Designing a minibinder against a plant protein kinase

A phenylalanine marks one end of our site, its ring adjoining a helical surface rich in leucine and alanine. The target is a non-specific serine/threonine protein kinase from flowering plants (Mesangiospermae), possibly just one domain of it.

The target sequence: MTQMLTNILIYGAARHGSPLNFAARLHVALGSAKGILYLHTEADPPIIHRDIKASNILLDSKFNAKVSDFGISRLFPEADADASVSAHVFTYVKGTPGYVDPEYFQTHKLTEKSDVYSLGVVFLELLTGMYPISHGKHIVQEVL

Our starting minibinder, 67 residues long: QRVEAFRKAFRAAENEEFLKNENVQKLFREFIEAILNPSSSSKLLIQKLIRFLEALERVDEDDDDDQ

The two are predicted to dock like this:
Amino acid sequence: MTQMLTNILIYGAARHGSPLNFAARLHVALGSAKGILYLHTEADPPIIHRDIKASNILLDSKFNAKVSDFGISRLFPEADADASVSAHVFTYVKGTPGYVDPEYFQTHKLTEKSDVYSLGVVFLELLTGMYPISHGKHIVQEVL
Amino acid sequence: QRVEAFRKAFRAAENEEFLKNENVQKLFREFIEAILNPSSSSKLLIQKLIRFLEALERVDEDDDDDQ
């Protein structure tokens, strides 16, 4: 009943494109975005997932998306109420190749924006049916 | 650069109504402006994306109703 997004993407993409119609792809994208928003804003303290990828997005039979697998997620202290200051932490870089934010990779500075980058890669997968890394190149490079 | 990639993907999905709907285009521009603003929070970016995707979903549903 519940399955990973990668099962659908890999199956459809490997043949001639995604088996999901455009409306289903939008529904998955929306559910994924709402899940990340919940972690960043409704969780107390806020949670940075750190490993957003297609295999960590689960779909029910109606393609409602939920984010899963918090094994490397990080609880963040609540940021200053001043909107001009973002919470951040310097960490050893973790995540999955192809989804890791290059800025986080280069600086070791973990922020909520690291999850947003990874979500962007998932969106490109949904729209194109391509793997994040193929032929030694990132999907961002291939689309541009 | 990223705007063009999104346009290519939407053309591949054959959803021409995105290209003509003023509200969808407005929400897309707002999302892109938020991405380009270095002060934007992740919350703002995701909220703008959600509004854009919801508007796009409504346009797609209207096309189905037209038969």

Every structure and outcome here is a computed prediction, and none is an assay measurement.

That phenylalanine is the target's Phe22. The binder's fourth helix lies across the site, with Ser42 near the target's His40 and Glu112 and with Asp60 near Phe22. Substitutions are always in the binder, and each mutant is built on the running best and compared with it.

1. We begin with Lys43Glu and Asp65Ala, which perform about level with the start in silico. Glu43 keeps the lysine's contact with the target's Thr41 but loses Leu37, while position 65 stays unengaged. A positive charge at 43 seems dispensable. Neither substitution is kept.

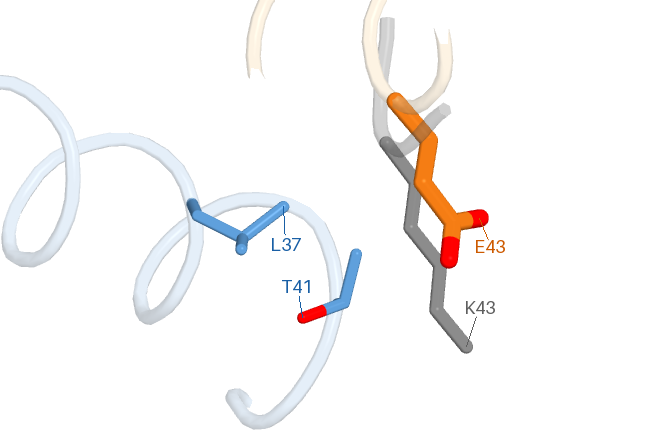
Lys43Glu beside the target's Leu37 and Thr41, with the old side chain gray, the new one orange and target residues blue. The close-ups each come from a single predicted structure, whose polar contacts are dashed; the text goes by what most predictions agree on, which may be fewer bonds.

2. Leu45Tyr with Glu54Pro underperforms in silico and is dropped. Leu45 grazes the target's Val116, and Glu54 lies against its Leu30 and forms a salt bridge with its Lys34. The mutant has no reliable pose. Proline may disrupt the helix, though the tyrosine could also be responsible.

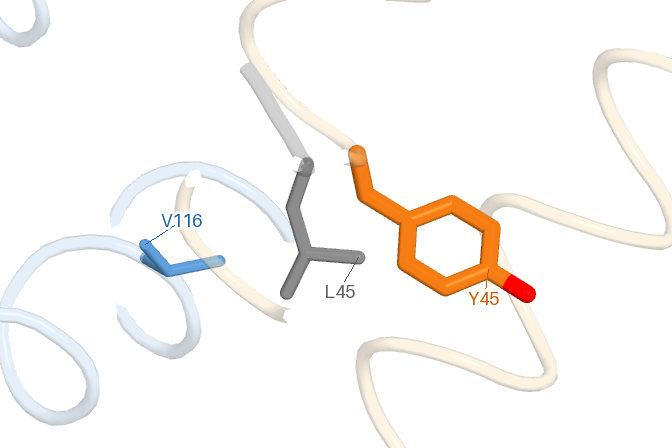
Leu45Tyr near the target's Val116.

3. With Gln1Ser, predicted binding is essentially unchanged. Gln1 has no lasting contact to lose, but the mutant's placement is uncertain, so we can say little more. The starting design remains the running best.

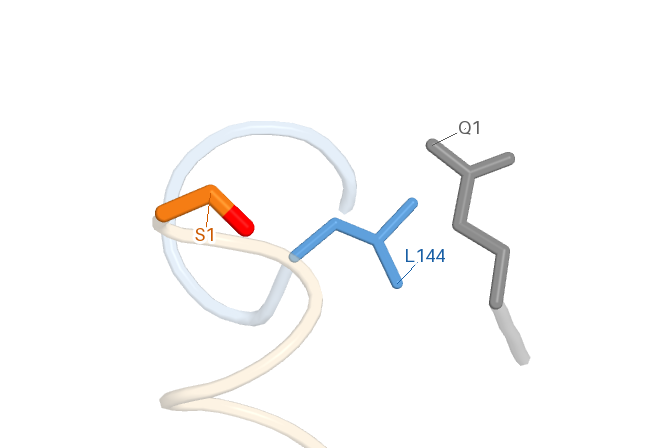
Gln1Ser near the target's Leu144, with the mutant overlaid on the earlier pose.

4. The Glu57Gln mutant is expected to be a stronger binder and becomes the running best. Both side chains only brush the target's Leu26, His27 and Leu30, so the contacts don't explain the gain. Perhaps a neutral amide sits more comfortably beside leucines than a charge does.

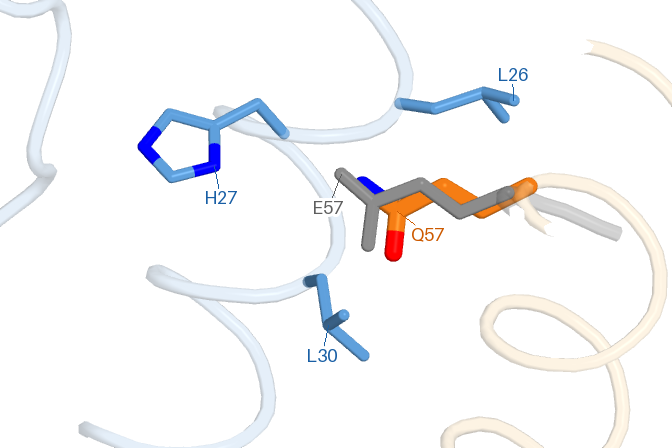
Glu57Gln with the target's Leu26, His27 and Leu30.

5. Asn15Ala and Val24Ala together make no appreciable difference in silico. Position 15 still meets the target's Phe22, and position 24 stays unengaged. The binder shifts, however: its Phe28 and Phe31 reach the target's Leu124 and Gly120, and its Ile35 replaces Pro38 and Ser40 in backbone hydrogen bonding to the target's Lys113. We keep neither substitution.

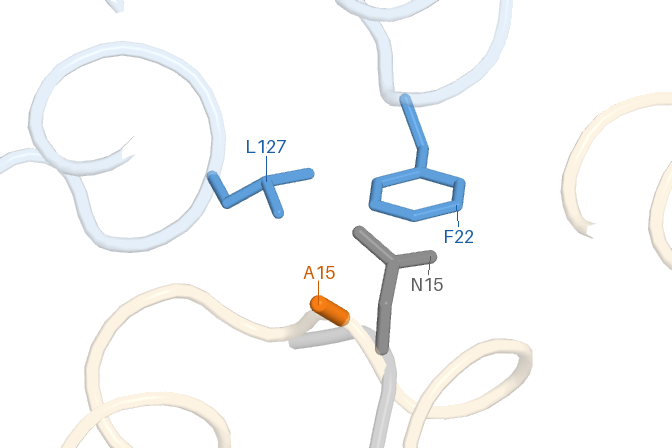
Asn15Ala with the target's Phe22 and Leu127, the old binder overlaid on the new pose.

6. Combining Ala5Trp with Gln47Val gives what is expected to be a weaker binder, and we discard it. Ala5 rests against the target's Val143 and Leu144, and Gln47 against its Leu37; the mutant cannot be placed with confidence. Tryptophan may be too bulky, or valine may weaken the helix.

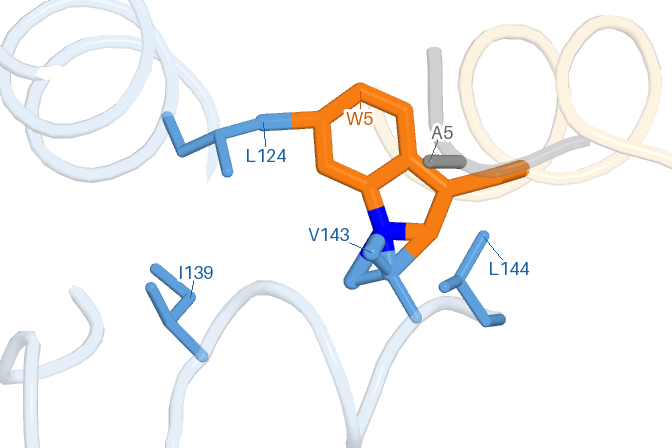
Ala5Trp among the target's Leu124, Ile139, Val143 and Leu144.

7. Phe10Gly roughly ties the running best in silico. Removing the ring loses contact with the target's Phe22 and Leu127, but the pose shifts, bringing the binder's Phe28 onto Leu127 and its Phe31 onto the target's Gly120 and Phe123. Those rings may compensate. The glycine is not retained.

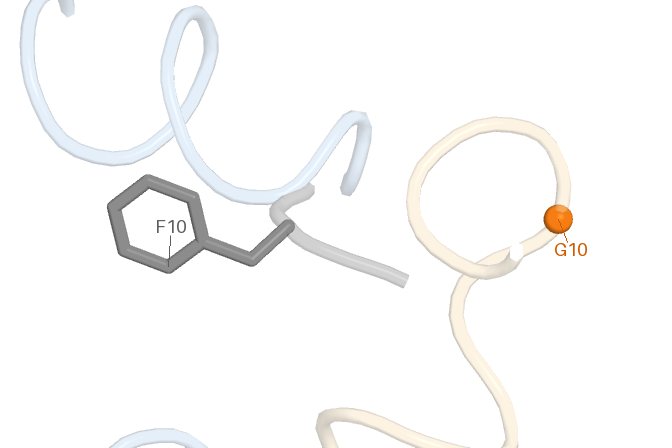
Phe10Gly, with the old binder overlaid on the new pose and no target residue near enough to draw.

8. For Phe18Tyr with Lys43Ser, the prediction hardly moves. Tyr18 gains contact with the target's Phe22, while Ser43 only skims Leu37 and Thr41, the latter a partner of the lysine. The binder's Leu45 also reaches the target's Lys113. These changes may cancel, and the running best stands.

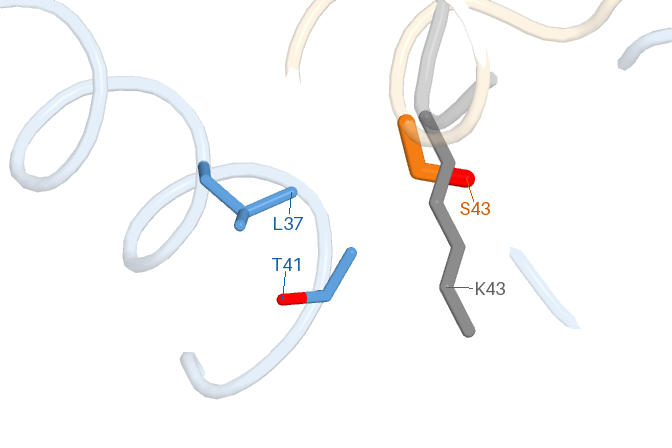
Lys43Ser beside the target's Leu37 and Thr41.

9. Next come Ser42Asn and Glu54Ile, which underperform badly in silico and are dropped. Ser42 hydrogen-bonds to the target's His40 and Glu112, and Glu54 pairs with its Lys34. No dependable pose emerges for the mutant. Disturbing both polar attachments may be too much, but we cannot apportion the loss.

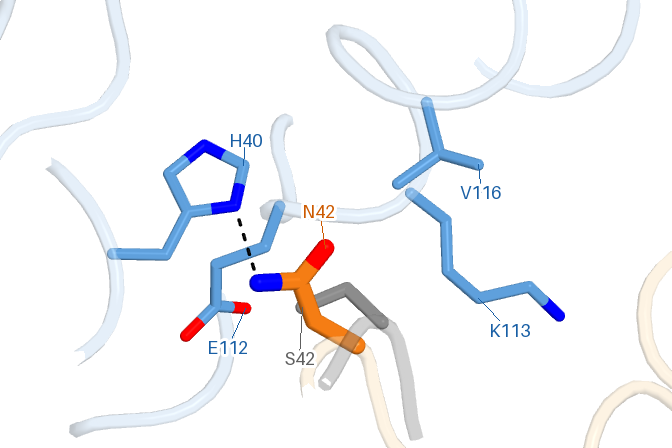
Ser42Asn with the target's His40, Glu112, Lys113 and Val116.

10. Lys43Phe is expected to be a weaker binder, so lysine stays. Lys43 lies against the target's Thr41, whereas the mutant has no trustworthy pose. Since glutamate and serine are tolerated here in double mutants, the likely problem is the bulky, hydrophobic ring.

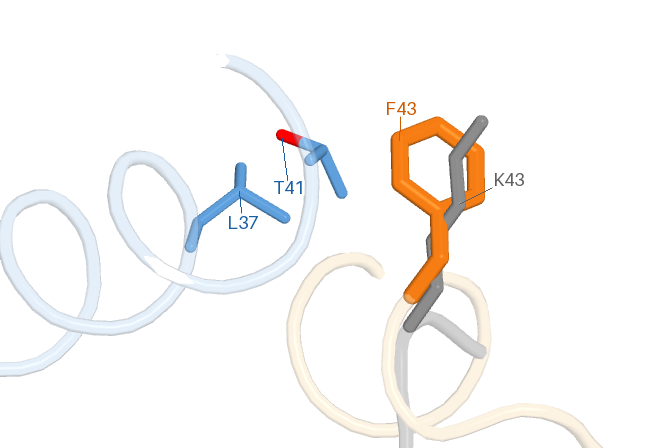
Lys43Phe beside the target's Leu37 and Thr41.

11. Phe6Leu plus Ile46Leu comes out about even in silico. Phe6 only grazes the target's Leu127 in this design, whereas Leu6 meets its Gly120 and Phe123. Leu46 keeps the target's Ile36, Leu37 and Val116 but loses Ala33. This may be an even trade, and neither substitution carries forward.

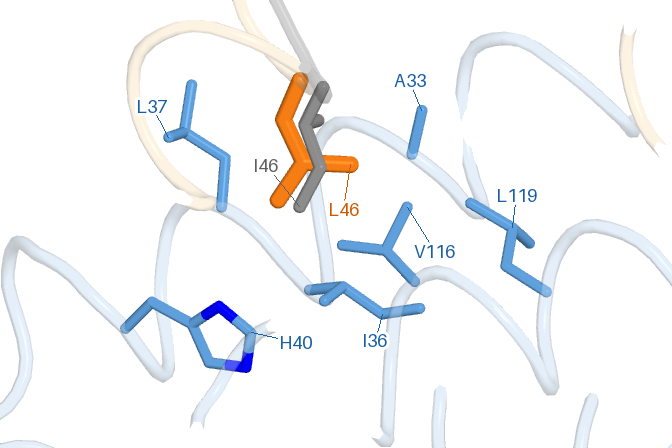
Ile46Leu among the target's Ala33, Ile36, Leu37, His40, Val116 and Leu119.

12. Gln1Ser returns with Leu53Ile, and the pair outperforms the running best in silico, so both are kept. Ser1 makes no lasting contact, while Ile53 adds the target's Leu26 to Ala29, Leu30 and Phe123. The binder's Leu49 and Phe52 gain the target's Leu119 and Phe123, although the salt bridge to Lys34 disappears. Gln1Ser alone was neutral earlier, which points to a better fit of isoleucine on this hydrophobic surface.

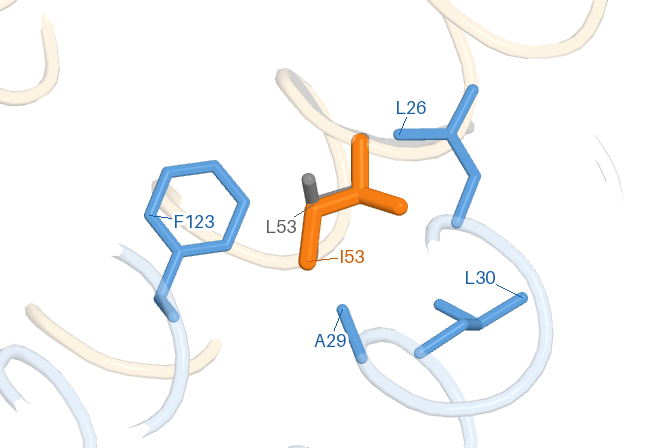
Leu53Ile with the target's Leu26, Ala29, Leu30 and Phe123.

13. The mutant carrying Ala5Ile and Ile50Leu is expected to be a much weaker binder and is set aside. Ala5 touches the target's Val143, and Ile50 fits against its Leu30, Ala33 and Lys34. The new pose is unresolved. Crowding at 5 would also fit the tryptophan result, but altered branching at 50 could matter too.

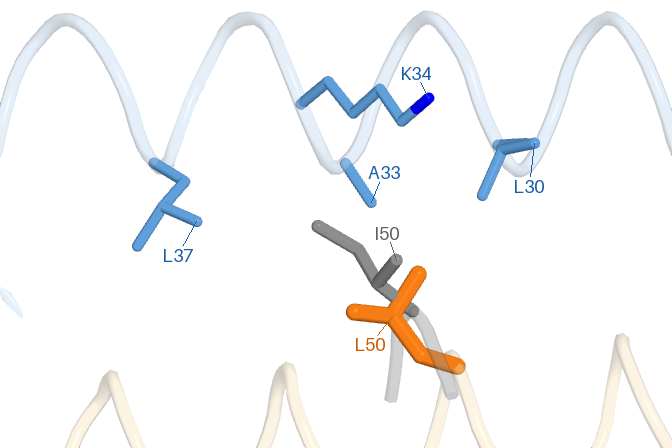
Ile50Leu with the target's Leu30, Ala33, Lys34 and Leu37.

14. Phe10Leu with Leu56Phe underperforms in silico, and we keep neither. Position 10 loses the target's Leu127, while Phe56 extends beyond Leu26 to the target's Phe22 and Ala23. The binder shifts, losing its backbone hydrogen bonds to the target's Lys113 and the bond from Ser42 to the target's Glu112. The extra packing apparently fails to repay those losses.

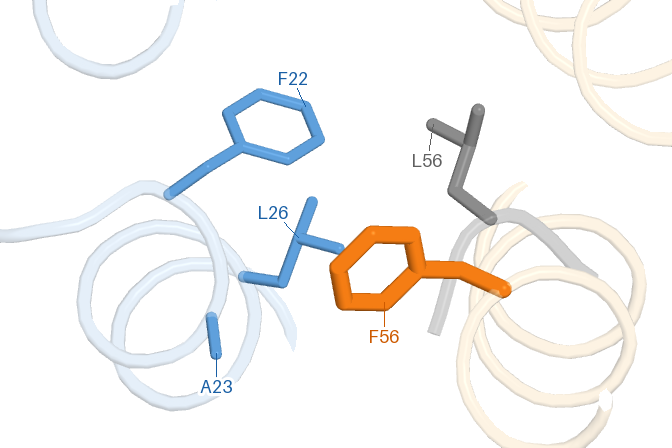
Leu56Phe with the target's Phe22, Ala23 and Leu26.

15. With Glu14Leu and Glu54Arg, we expect a stronger binder, and it becomes the running best. Previously unengaged, position 14 now lays a leucine against the target's Phe22. Arg54 keeps contact with the target's Leu30 but brings a like charge near its Lys34. The new hydrophobic contact may outweigh that repulsion, though neither substitution is tested alone.

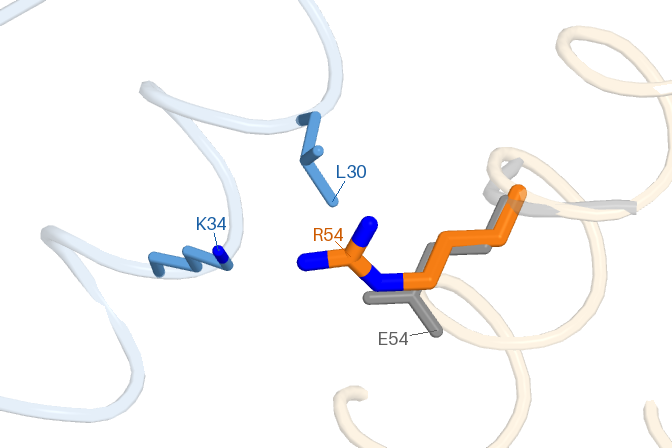
Glu54Arg beside the target's Leu30 and Lys34.

16. Ile50Glu underperforms by a wide margin in silico, so isoleucine stays. Glutamate retains the target's Leu30 but loses Ala33 and Lys34, and the pose shifts, pulling the binder's Phe6 off the target's Leu124. Even with a lysine nearby, this spot appears to need hydrophobic packing.

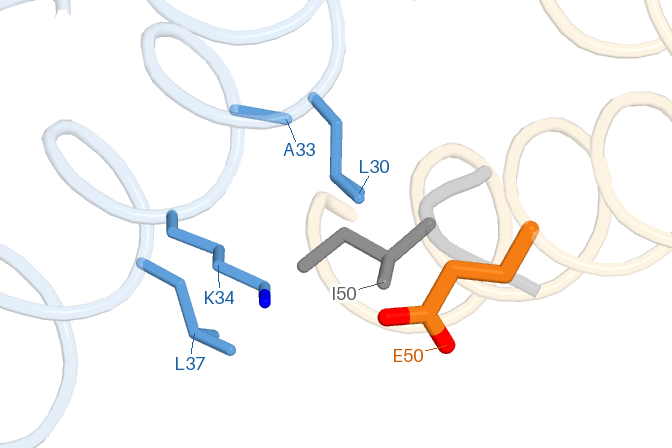
Ile50Glu with the target's Leu30, Ala33, Lys34 and Leu37.

17. Ser40Glu and Ser42Asn yield what is expected to be a weaker binder, and both are dropped. Asn42 still hydrogen-bonds to the target's Glu112 but no longer to His40. Binder positions 38 and 40 both lose their backbone bonds to the target's Lys113. The small serines probably let this loop and the helix end sit closer.

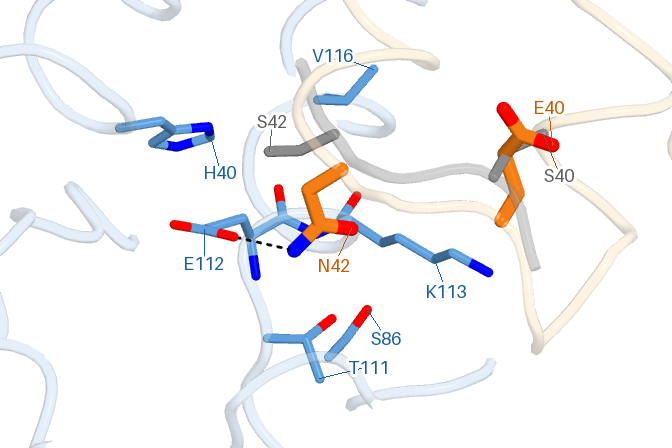
Ser42Asn and Ser40Glu with the target's His40, Ser86, Thr111, Glu112, Lys113 and Val116.

18. Phe10Thr together with Asp60Glu outperforms in silico and takes over as the running best. Phe10 has no stable contact by this stage, whereas Thr10 lightly touches the target's Phe123, Leu124 and Leu127. The longer Glu60 keeps the target's Phe22 and adds Ala23, and the binder's Arg2 and Ile46 gain the target's Pro102 and Leu119. Either substitution could be improving the fit.

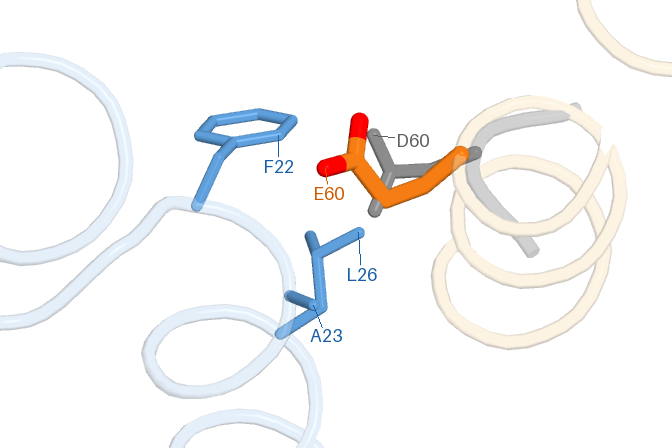
Asp60Glu with the target's Phe22, Ala23 and Leu26.

19. Phe6Leu, now on its own, underperforms in silico and is not kept. Phe6 covers the target's Phe123 and Leu124, but leucine holds only Leu124. The binder's Arg2 trades the target's Pro102 for a salt bridge with Asp101. The ring was barely engaged when this substitution appeared in a neutral pair, so its value seems to depend on the surrounding design.

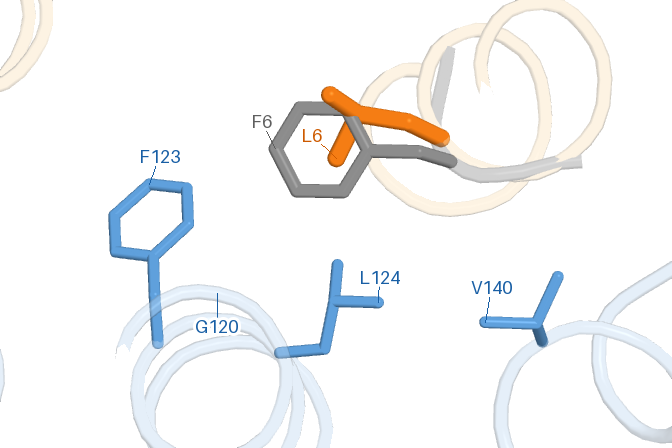
Phe6Leu with the target's Gly120, Phe123, Leu124 and Val140.

The best design overall is mutant 18, carrying Gln1Ser, Phe10Thr, Glu14Leu, Leu53Ile, Glu54Arg, Glu57Gln and Asp60Glu. It is expected to be a far stronger binder than the start, and its interface is predicted with confidence.

Its sequence: SRVEAFRKATRAALNEEFLKNENVQKLFREFIEAILNPSSSSKLLIQKLIRFIRALQRVEEDDDDDQ

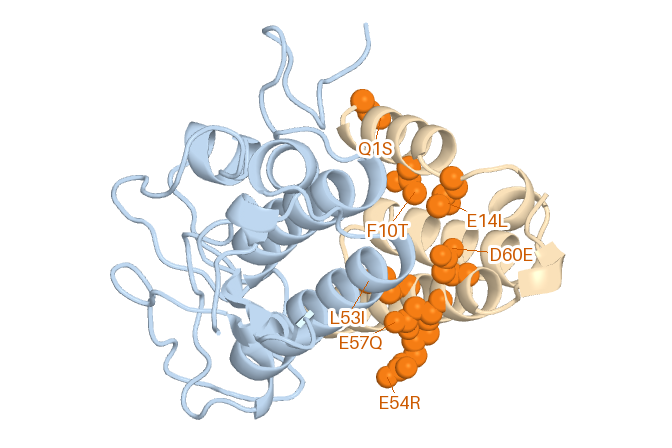
The final complex, with the target pale blue, the binder pale orange and side chains that differ from the start as orange spheres.

So what does this target want? The predictions favor a helix with an aliphatic face: binder Ile46, Leu49, Ile50 and Ile53 against the target's Leu30, Ala33, Leu37, Leu119 and Phe123. They also favor an aromatic ring at binder position 6, over the target's Phe123 and Leu124, and neutral glutamine at 57. The binder's Leu14 and Glu60 meet the target's Phe22, though each arrives in a pair and its own contribution is uncertain.

At the polar end, the predictions favor small serines at binder positions 40 and 42, preserving hydrogen bonds to the target's His40, Glu112 and Lys113. A salt bridge to the target's Lys34 appears optional. They argue against glutamate at binder position 50 and phenylalanine at 43 and, on the weaker evidence of paired substitutions, against bulk at 5 or proline within the main binding helix.